# Side-chain replacements in a nanobody against a clostridial putative membrane protein

The starting design was a 118-residue nanobody modelled against a putative membrane protein from Clostridia, or possibly one domain of it.

Target sequence: MSEVSSIGDILAVIVLEEAKSKVAGGAPIFIVWDREEQEKLALLLSRILKAMAHDLENGVFILTRH

Starting design: QVQLQESGGGLVQAGGSLRLSCAGSGRTDGILTMAWFRQAPGKEREFVSSITLAFNIPVYRDSVKGRFTIARDNAANAVYLQMNSLKPEDTAVYYCAASILNDKQVYWGQGTQVTVSS

The predicted pose of the binder on its target:
């Protein structure tokens, strides 16, 4: 299983406000204030965008196209 | 670019209720989230509640769940915080904050004082 090698384009980034300095680039950035908010938004956006959410374990989630 | 104005603070007895409002003005067309923070004297600012406006996703710190409700005002880009069953430990300056989609700048209001007497 090569999930890393099959990761597609980054469609969105969801980041905790305290971690916002850790993100850059052209994907849309969603700044949120709490981990529960981050998890809920990640689930919703993964469904809308038909994407997979990846927790980077530093306050950042990325959503990638399957 | 976005200005936030809090209102509704004041003095209330323990067990009482207050409703805070936060209204945005200026370039409000991209506001993604709005949040309430609070800061008591000598303490760090702490998260209270937030809402992702487009998706109506409310979130609360554990100590206020069941007592506080965040919701958007029908007027665009505004939220309120209904605070019930207030306790002396809820005494703080309450700040409104907002994030904008695709913008790393966040915006803060000037704060409104809430004082809960025992």
């Amino acid at each position: 299983m090569s999930e890393v090698s099959s990761i597609g384009d980054i469609l969105a980034v969801i980041v905790l406000e305290e971690a916002k300095s850790k993100v850059a680039g052209g994907a849309p950035i969603f700044i949120v204030w709490d981990r529960e908010e981050q998890e809920k938004l990640a689930l919703l956006l993964s469904r809308i965008l038909k994407a997979m959410a990846h927790d980077l374990e530093n306050g950042v989630f990325i959503l990638t196209r399957h | 670019q976005v200005q936030l104005q809090e209102s509704g603070g004041g003095l209330v007895q323990a067990g009482g209720s207050l409703r805070l409002s936060c209204a945005g003005s200026g370039r409000t067309d991209g506001i993604l989230t709005m949040a309430w923070f609070r800061q008591a004297p000598g303490k760090e600012r702490e998260f209270v509640s937030s809402i992702t406006l487009a998706f109506n996703i409310p979130v609360y710190r554990d100590s206020v769940k069941g007592r506080f409700t965040i919701a958007r005002d029908n007027a665009a880009n505004a939220v309120y915080l209904q605070m019930n069953s207030l306790k002396p430990e809820d005494t703080a300056v309450y700040y409104c904050a907002a994030s904008i989609l695709n913008d790393k700048q966040v915006y803060w209001g000037q704060g409104t004082q809430v004082t809960v007497s025992s």

All structures and binding effects described here were predicted by computer, not measured at the bench. Numbering runs sequentially along each chain and follows no antibody scheme.

The binder's CDR3 loop lay along the target's Ile29–Val32 strand, hydrogen bonding to its backbone, while CDR1 met the same strand at Phe30 and Ile31. CDR2 covered the target helix bearing Glu37, Lys40 and Leu41. Between strand and helix, target Trp33 sat among binder loop and framework side chains, including Ala35, Phe37, Phe47 and Ala97.

## I57E

The CDR2 replacement I57E was strongly disfavored by the calculation. Binder Ile57 had rested against target Lys40 and Leu41, and the variant could not be placed reliably. Glutamate can pair with lysine, but that probably could not offset putting a charge beside the leucine.

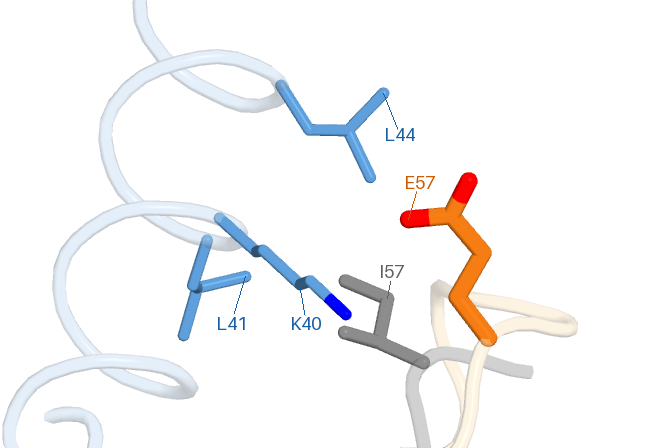
I57E is shown with target Lys40, Leu41 and Leu44, the old side chain in gray, the new in orange and target residues in blue. Here and below, any dashes link polar atoms that lie close in one sampled model; the text goes by what most predictions agree on, which may be fewer bonds.

## K104E and V106I

The calculation also strongly disfavored K104E with V106I in CDR3. Binder Lys104 had hydrogen bonded to the backbone of target Lys20 and Val23, while Val106 fitted against target Glu17, Ile31 and Trp33. No dependable complex emerged. Glutamate cannot donate hydrogen bonds to carbonyls as lysine does, and isoleucine needs more room than valine, so either could have been responsible.

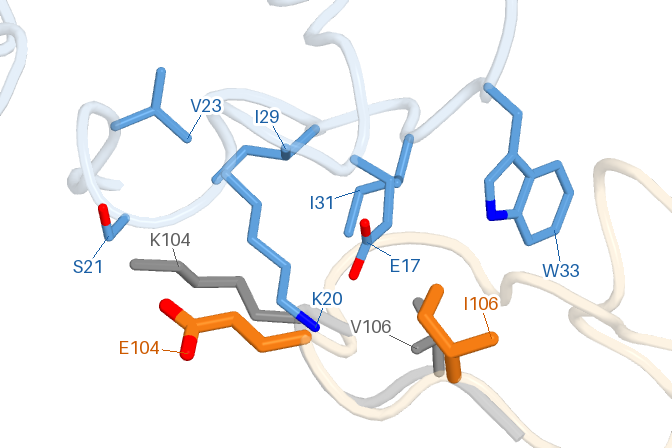
K104E and V106I are shown with target Glu17, Lys20, Val23, Ile29, Ile31 and Trp33.

## I57V

I57V was heavily disfavored relative to the starting design, and its position on the target was uncertain. Valine is hydrophobic and branched like isoleucine but one carbon smaller, which suggests that reach toward target Lys40 and Leu41 mattered.

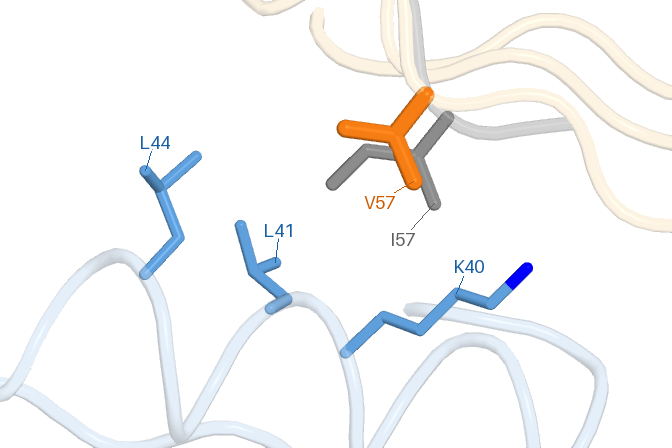
I57V is shown beside target Lys40, Leu41 and Leu44.

## P58L

P58L in CDR2 was favored by the calculation and became the current lead. Both proline and leucine only grazed target Lys40, so direct contact did not explain the gain. Elsewhere, binder Thr33 gained packing against target Val32 and Glu37 and a hydrogen bond to Glu37. Binder Ser50 and Trp108 lost their packing with target Trp33, and binder Lys65 lost its salt bridge to target Glu36. Removing proline's backbone constraint may have let the loops settle differently.

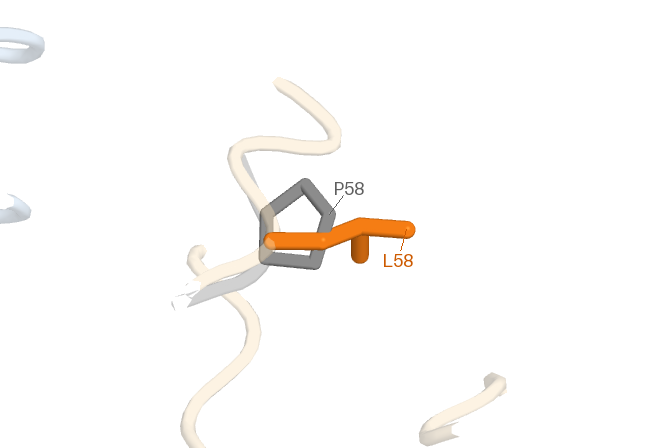
P58L is shown with no target residue near enough to draw.

## I57P

Added to the P58L lead, I57P was strongly disfavored. The packing of binder Ile57 against target Lys40 and Leu41 gave way to an uncertain arrangement. Proline has little reach and restricts the backbone. Together with glutamate and valine, it suggested a need for a nonpolar side chain of isoleucine's size.

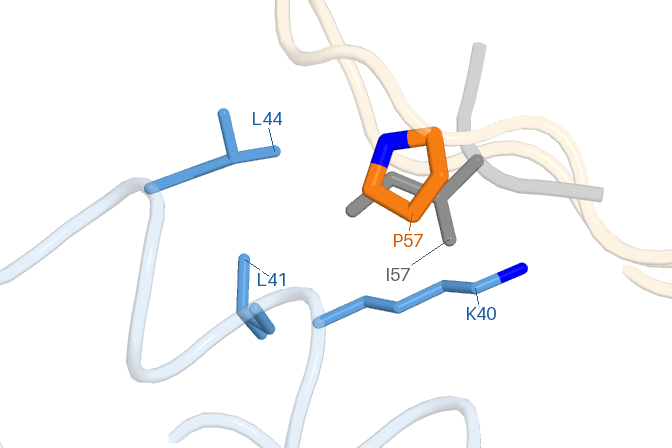
I57P is shown next to target Lys40, Leu41 and Leu44.

## T33V and N102D

Combining T33V in CDR1 with N102D in CDR3 gave a variant that the calculation disfavored by a wide margin. Binder Thr33 had hydrogen bonded to target Trp33 and Glu37, and binder Asn102 to the backbone of target Ile29. Each replacement removed a side-chain hydrogen bond donor, a plausible cost in either place. Their effects could not be separated, and no trustworthy complex was obtained.

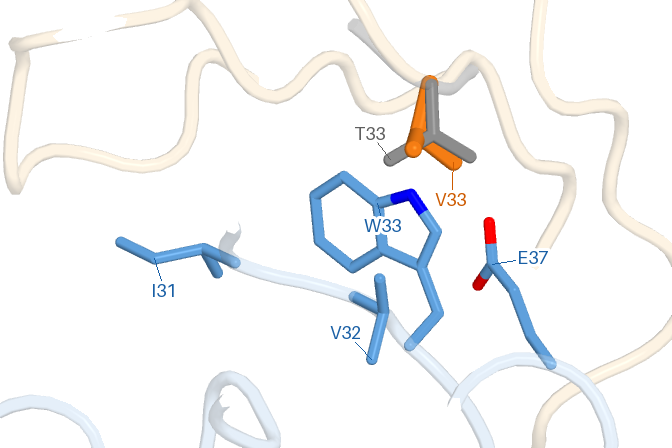
T33V is overlaid on the earlier design's pose, with target Ile31, Val32, Trp33 and Glu37.

## L101M and D103P

The CDR3 pair L101M and D103P was sharply disfavored. Binder Leu101 had leaned on target Phe30, whereas Asp103 only brushed target Ile31. The variant found no convincing placement. Proline may have distorted the backbone between the hydrogen-bonding binder residues Asn102 and Lys104, though the more flexible methionine could also have contributed.

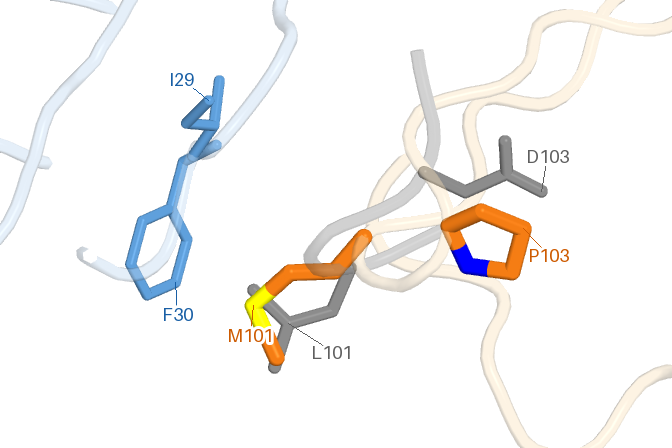
L101M and D103P are shown with target Ile29 and Phe30.

## S99Q

The calculation strongly disfavored S99Q in CDR3. Binder Ser99 had hydrogen bonded to the backbone of target Ile31 while tucked against that residue and Trp33. Glutamine was probably too long to bond in the same space, although the variant's model was too uncertain to confirm this.

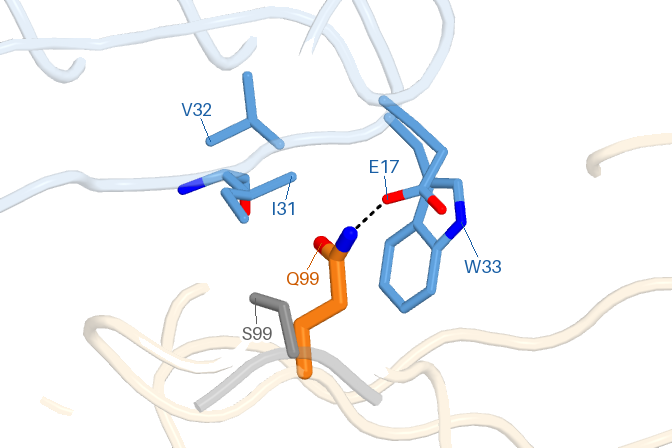
S99Q is shown among target Glu17, Ile31, Val32 and Trp33.

## L32E

L32E in CDR1 was heavily disfavored against the current lead. Binder Leu32 had given target Phe30 a nonpolar partner, and with glutamate no reliable binding mode was predicted. A carboxylate beside the aromatic ring would likely lose water without gaining a compensating interaction.

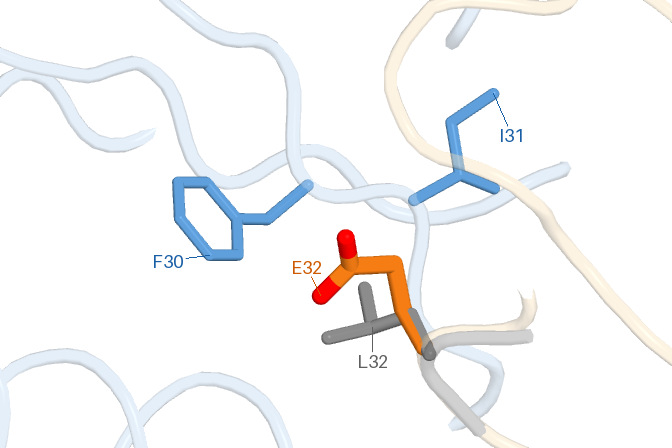
L32E is overlaid on the earlier design's pose, beside target Phe30 and Ile31.

## S50I

S50I in CDR2 was disfavored by a large margin. In the current lead, binder Ser50 made only glancing contact with target Trp33 and Glu37. The variant could not be positioned with confidence, suggesting that this partly polar spot had no room for a bulky hydrophobic group.

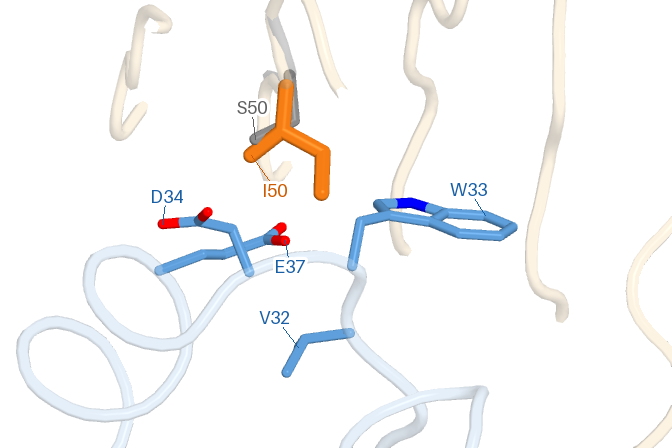
S50I is overlaid on the earlier design's pose, with target Val32, Trp33, Asp34 and Glu37.

## L101I

The calculation favored L101I, which joined P58L in the current lead. Isoleucine kept this CDR3 position against target Phe30. New packing appeared between binder Leu32 and target Leu41, binder Phe55 and target Ile48, and binder Asn102 and target Pro28, while the backbone of binder Lys104 lost its hydrogen bond to target Lys20. Branching nearer the backbone may have adjusted how the nanobody sat while preserving nonpolar contact with the ring.

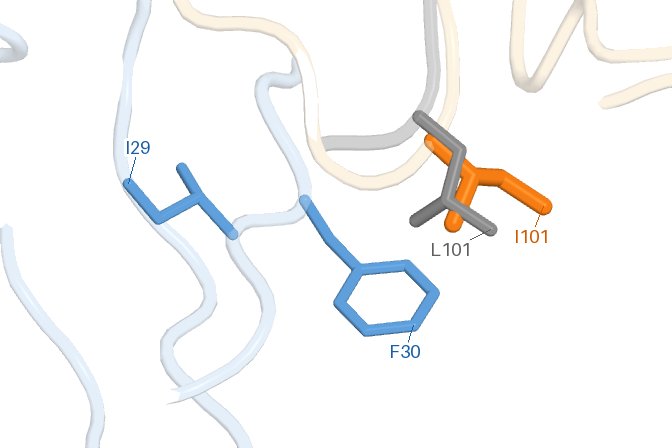
L101I is shown against target Ile29 and Phe30.

## T52V and V106S

Together, T52V in CDR2 and V106S in CDR3 were disfavored. Binder position 52 traded a hydrogen bond to target Glu37 for packing against it. Binder Ser106 formed hydrogen bonds to target Glu17 and Lys20 but gave up valine's contact with target Ile31. Binder Leu32 and Thr33 also lost some packing, while Lys104 and Trp108 gained some. The new polar bonds may not have repaid the lost nonpolar contact, but neither replacement was tested alone.

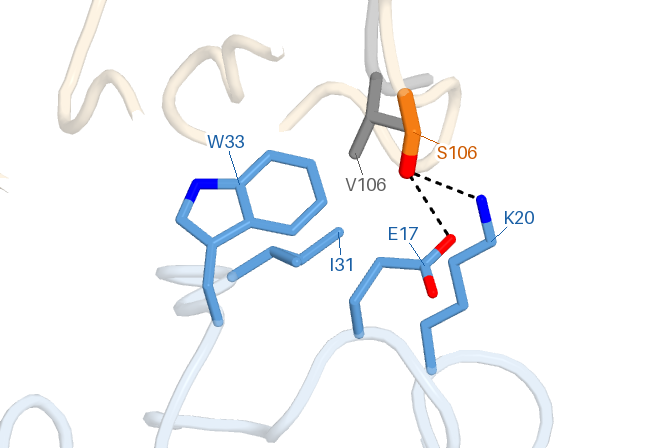
V106S is shown with target Glu17, Lys20, Ile31 and Trp33.

## T33N and T52V

T33N with T52V was favored by the calculation, and both entered the current lead. Binder Asn33 kept threonine's hydrogen bonds to target Trp33 and Glu37 and also bonded to the backbone of target Ile31, though it no longer packed against Val32 or Glu37. Binder Val52 again rested on target Glu37. Binder Lys104 regained hydrogen bonding to target Lys20, and binder Trp108 returned to target Trp33.

Asparagine's amide may have bridged strand and helix better than a hydroxyl could. Since the preceding variant shared T52V, the difference between them lay at positions 33 and 106, and the contribution of Val52 itself remained unknown.

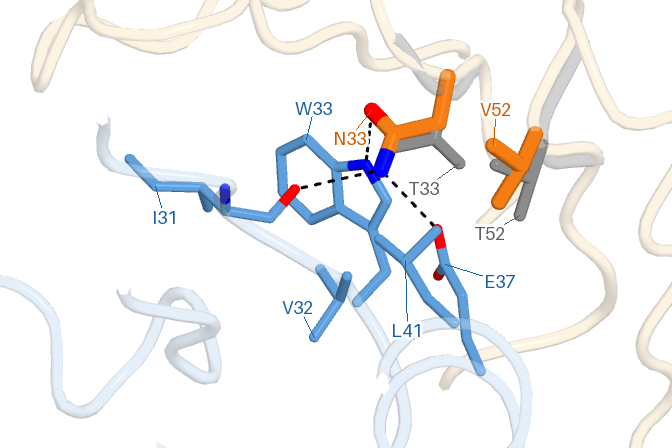
T33N and T52V are shown with target Ile31, Val32, Trp33, Glu37 and Leu41.

## L32K

On this new lead, L32K was strongly disfavored. Binder Leu32 had been touching both Phe30 and Leu41 of the target, and the lysine variant yielded no credible complex. With both charges now disfavored here, the likely requirement was hydrophobic character.

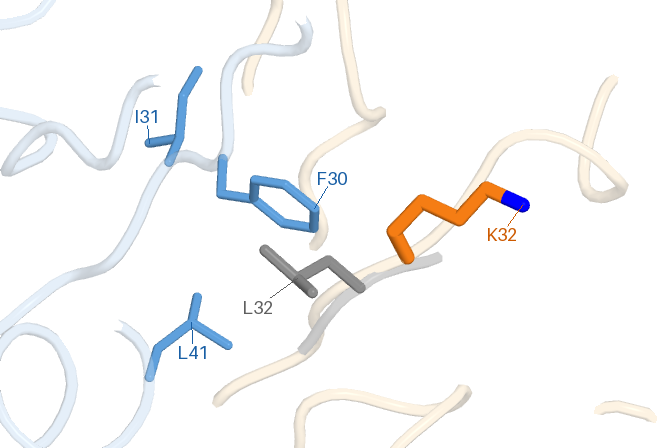
L32K is shown near target Phe30, Ile31 and Leu41.

## A98V

The calculation was essentially indifferent to A98V in CDR3, which was not carried forward. Alanine and valine alike scarcely reached target Trp33, so the extra bulk apparently added nothing to the interface.

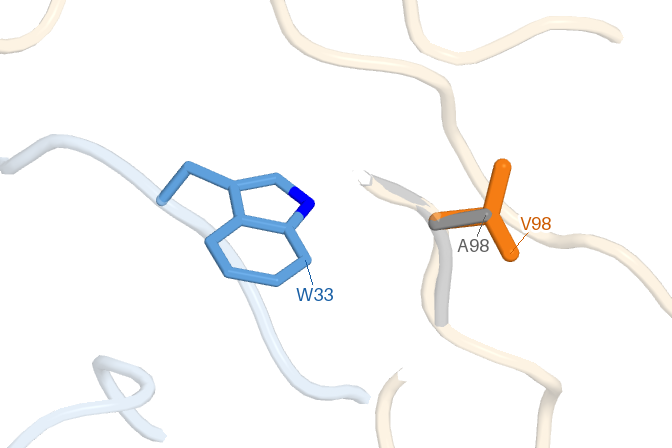
A98V is shown with target Trp33.

## N33Y

N33Y was heavily disfavored. Binder Asn33 had linked target Ile31, Trp33 and Glu37 through hydrogen bonds, and tyrosine left the complex poorly defined. Its ring was probably too large for a site that had accommodated threonine and asparagine.

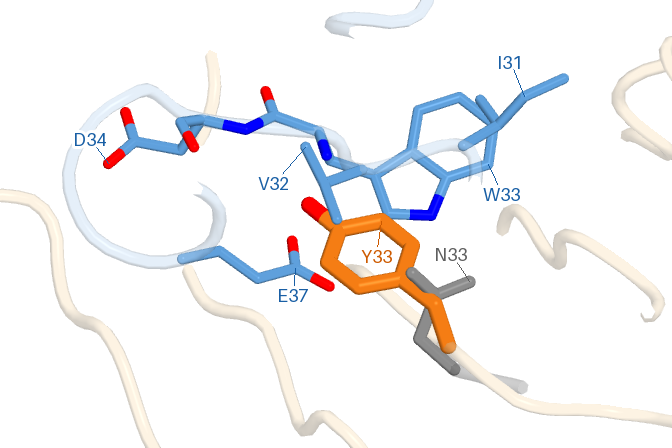
N33Y is overlaid on the earlier design's pose, among target Ile31, Val32, Trp33, Asp34 and Glu37.

## S50P

The calculation strongly disfavored S50P. In the current lead, binder Ser50 hydrogen bonded to target Glu37, whereas the variant had no reliable placement. Proline lacks the hydroxyl and may have disturbed the backbone. Like the isoleucine result, this pointed to a small polar residue at position 50.

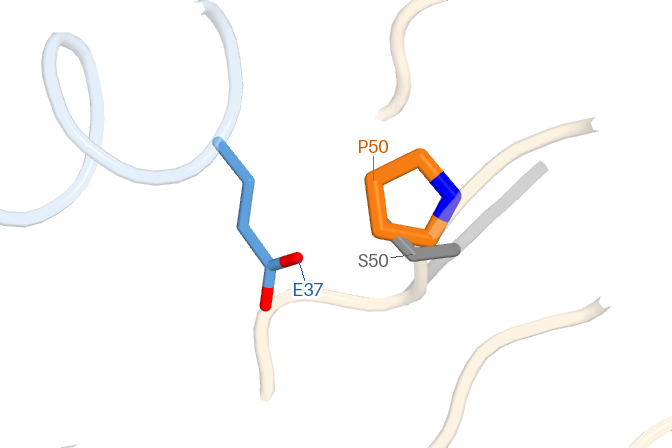
S50P is overlaid on the earlier design's pose, next to target Glu37.

## The design carrying T33N, T52V, P58L and L101I

The best design combined T33N, T52V, P58L and L101I. The calculation strongly favored it over the start and predicted its interface with confidence. In that model, the backbone of binder Leu58 also hydrogen bonded to target Lys40.

Final design: QVQLQESGGGLVQAGGSLRLSCAGSGRTDGILNMAWFRQAPGKEREFVSSIVLAFNILVYRDSVKGRFTIARDNAANAVYLQMNSLKPEDTAVYYCAASIINDKQVYWGQGTQVTVSS

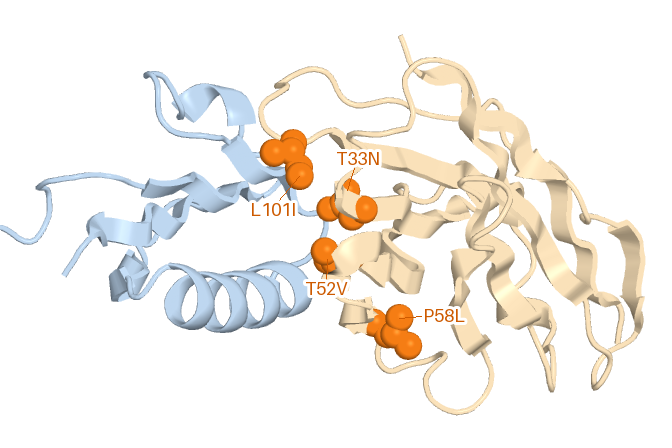
The whole final complex is shown with the target in pale blue, the binder in pale orange and the replaced side chains as orange spheres.

## What this target wants from a binder

The predictions favored well-fitted nonpolar side chains on the target's hydrophobic surface: binder Leu32 and Ile101 against target Phe30, and binder Ile57 against target Lys40 and Leu41. The best model also retained binder Phe55 on the helix, binder Val106 against target Ile31, and the framework cradle around target Trp33. Leucine was preferred to proline at binder position 58.

Near target Glu37 and the strand backbone, the predictions favored compact hydrogen bond donors, namely binder Asn33, Ser50 and Ser99, with Asn102 and Lys104 holding the target backbone farther along.

They disfavored charge at binder positions 32 and 57, shorter side chains at 57, bulk at 33, 50 and 99, and proline at 50 and 57. Acidic residues at 102 and 104, proline at 103 and serine at 106 were less certain liabilities, having appeared only in disfavored pairs.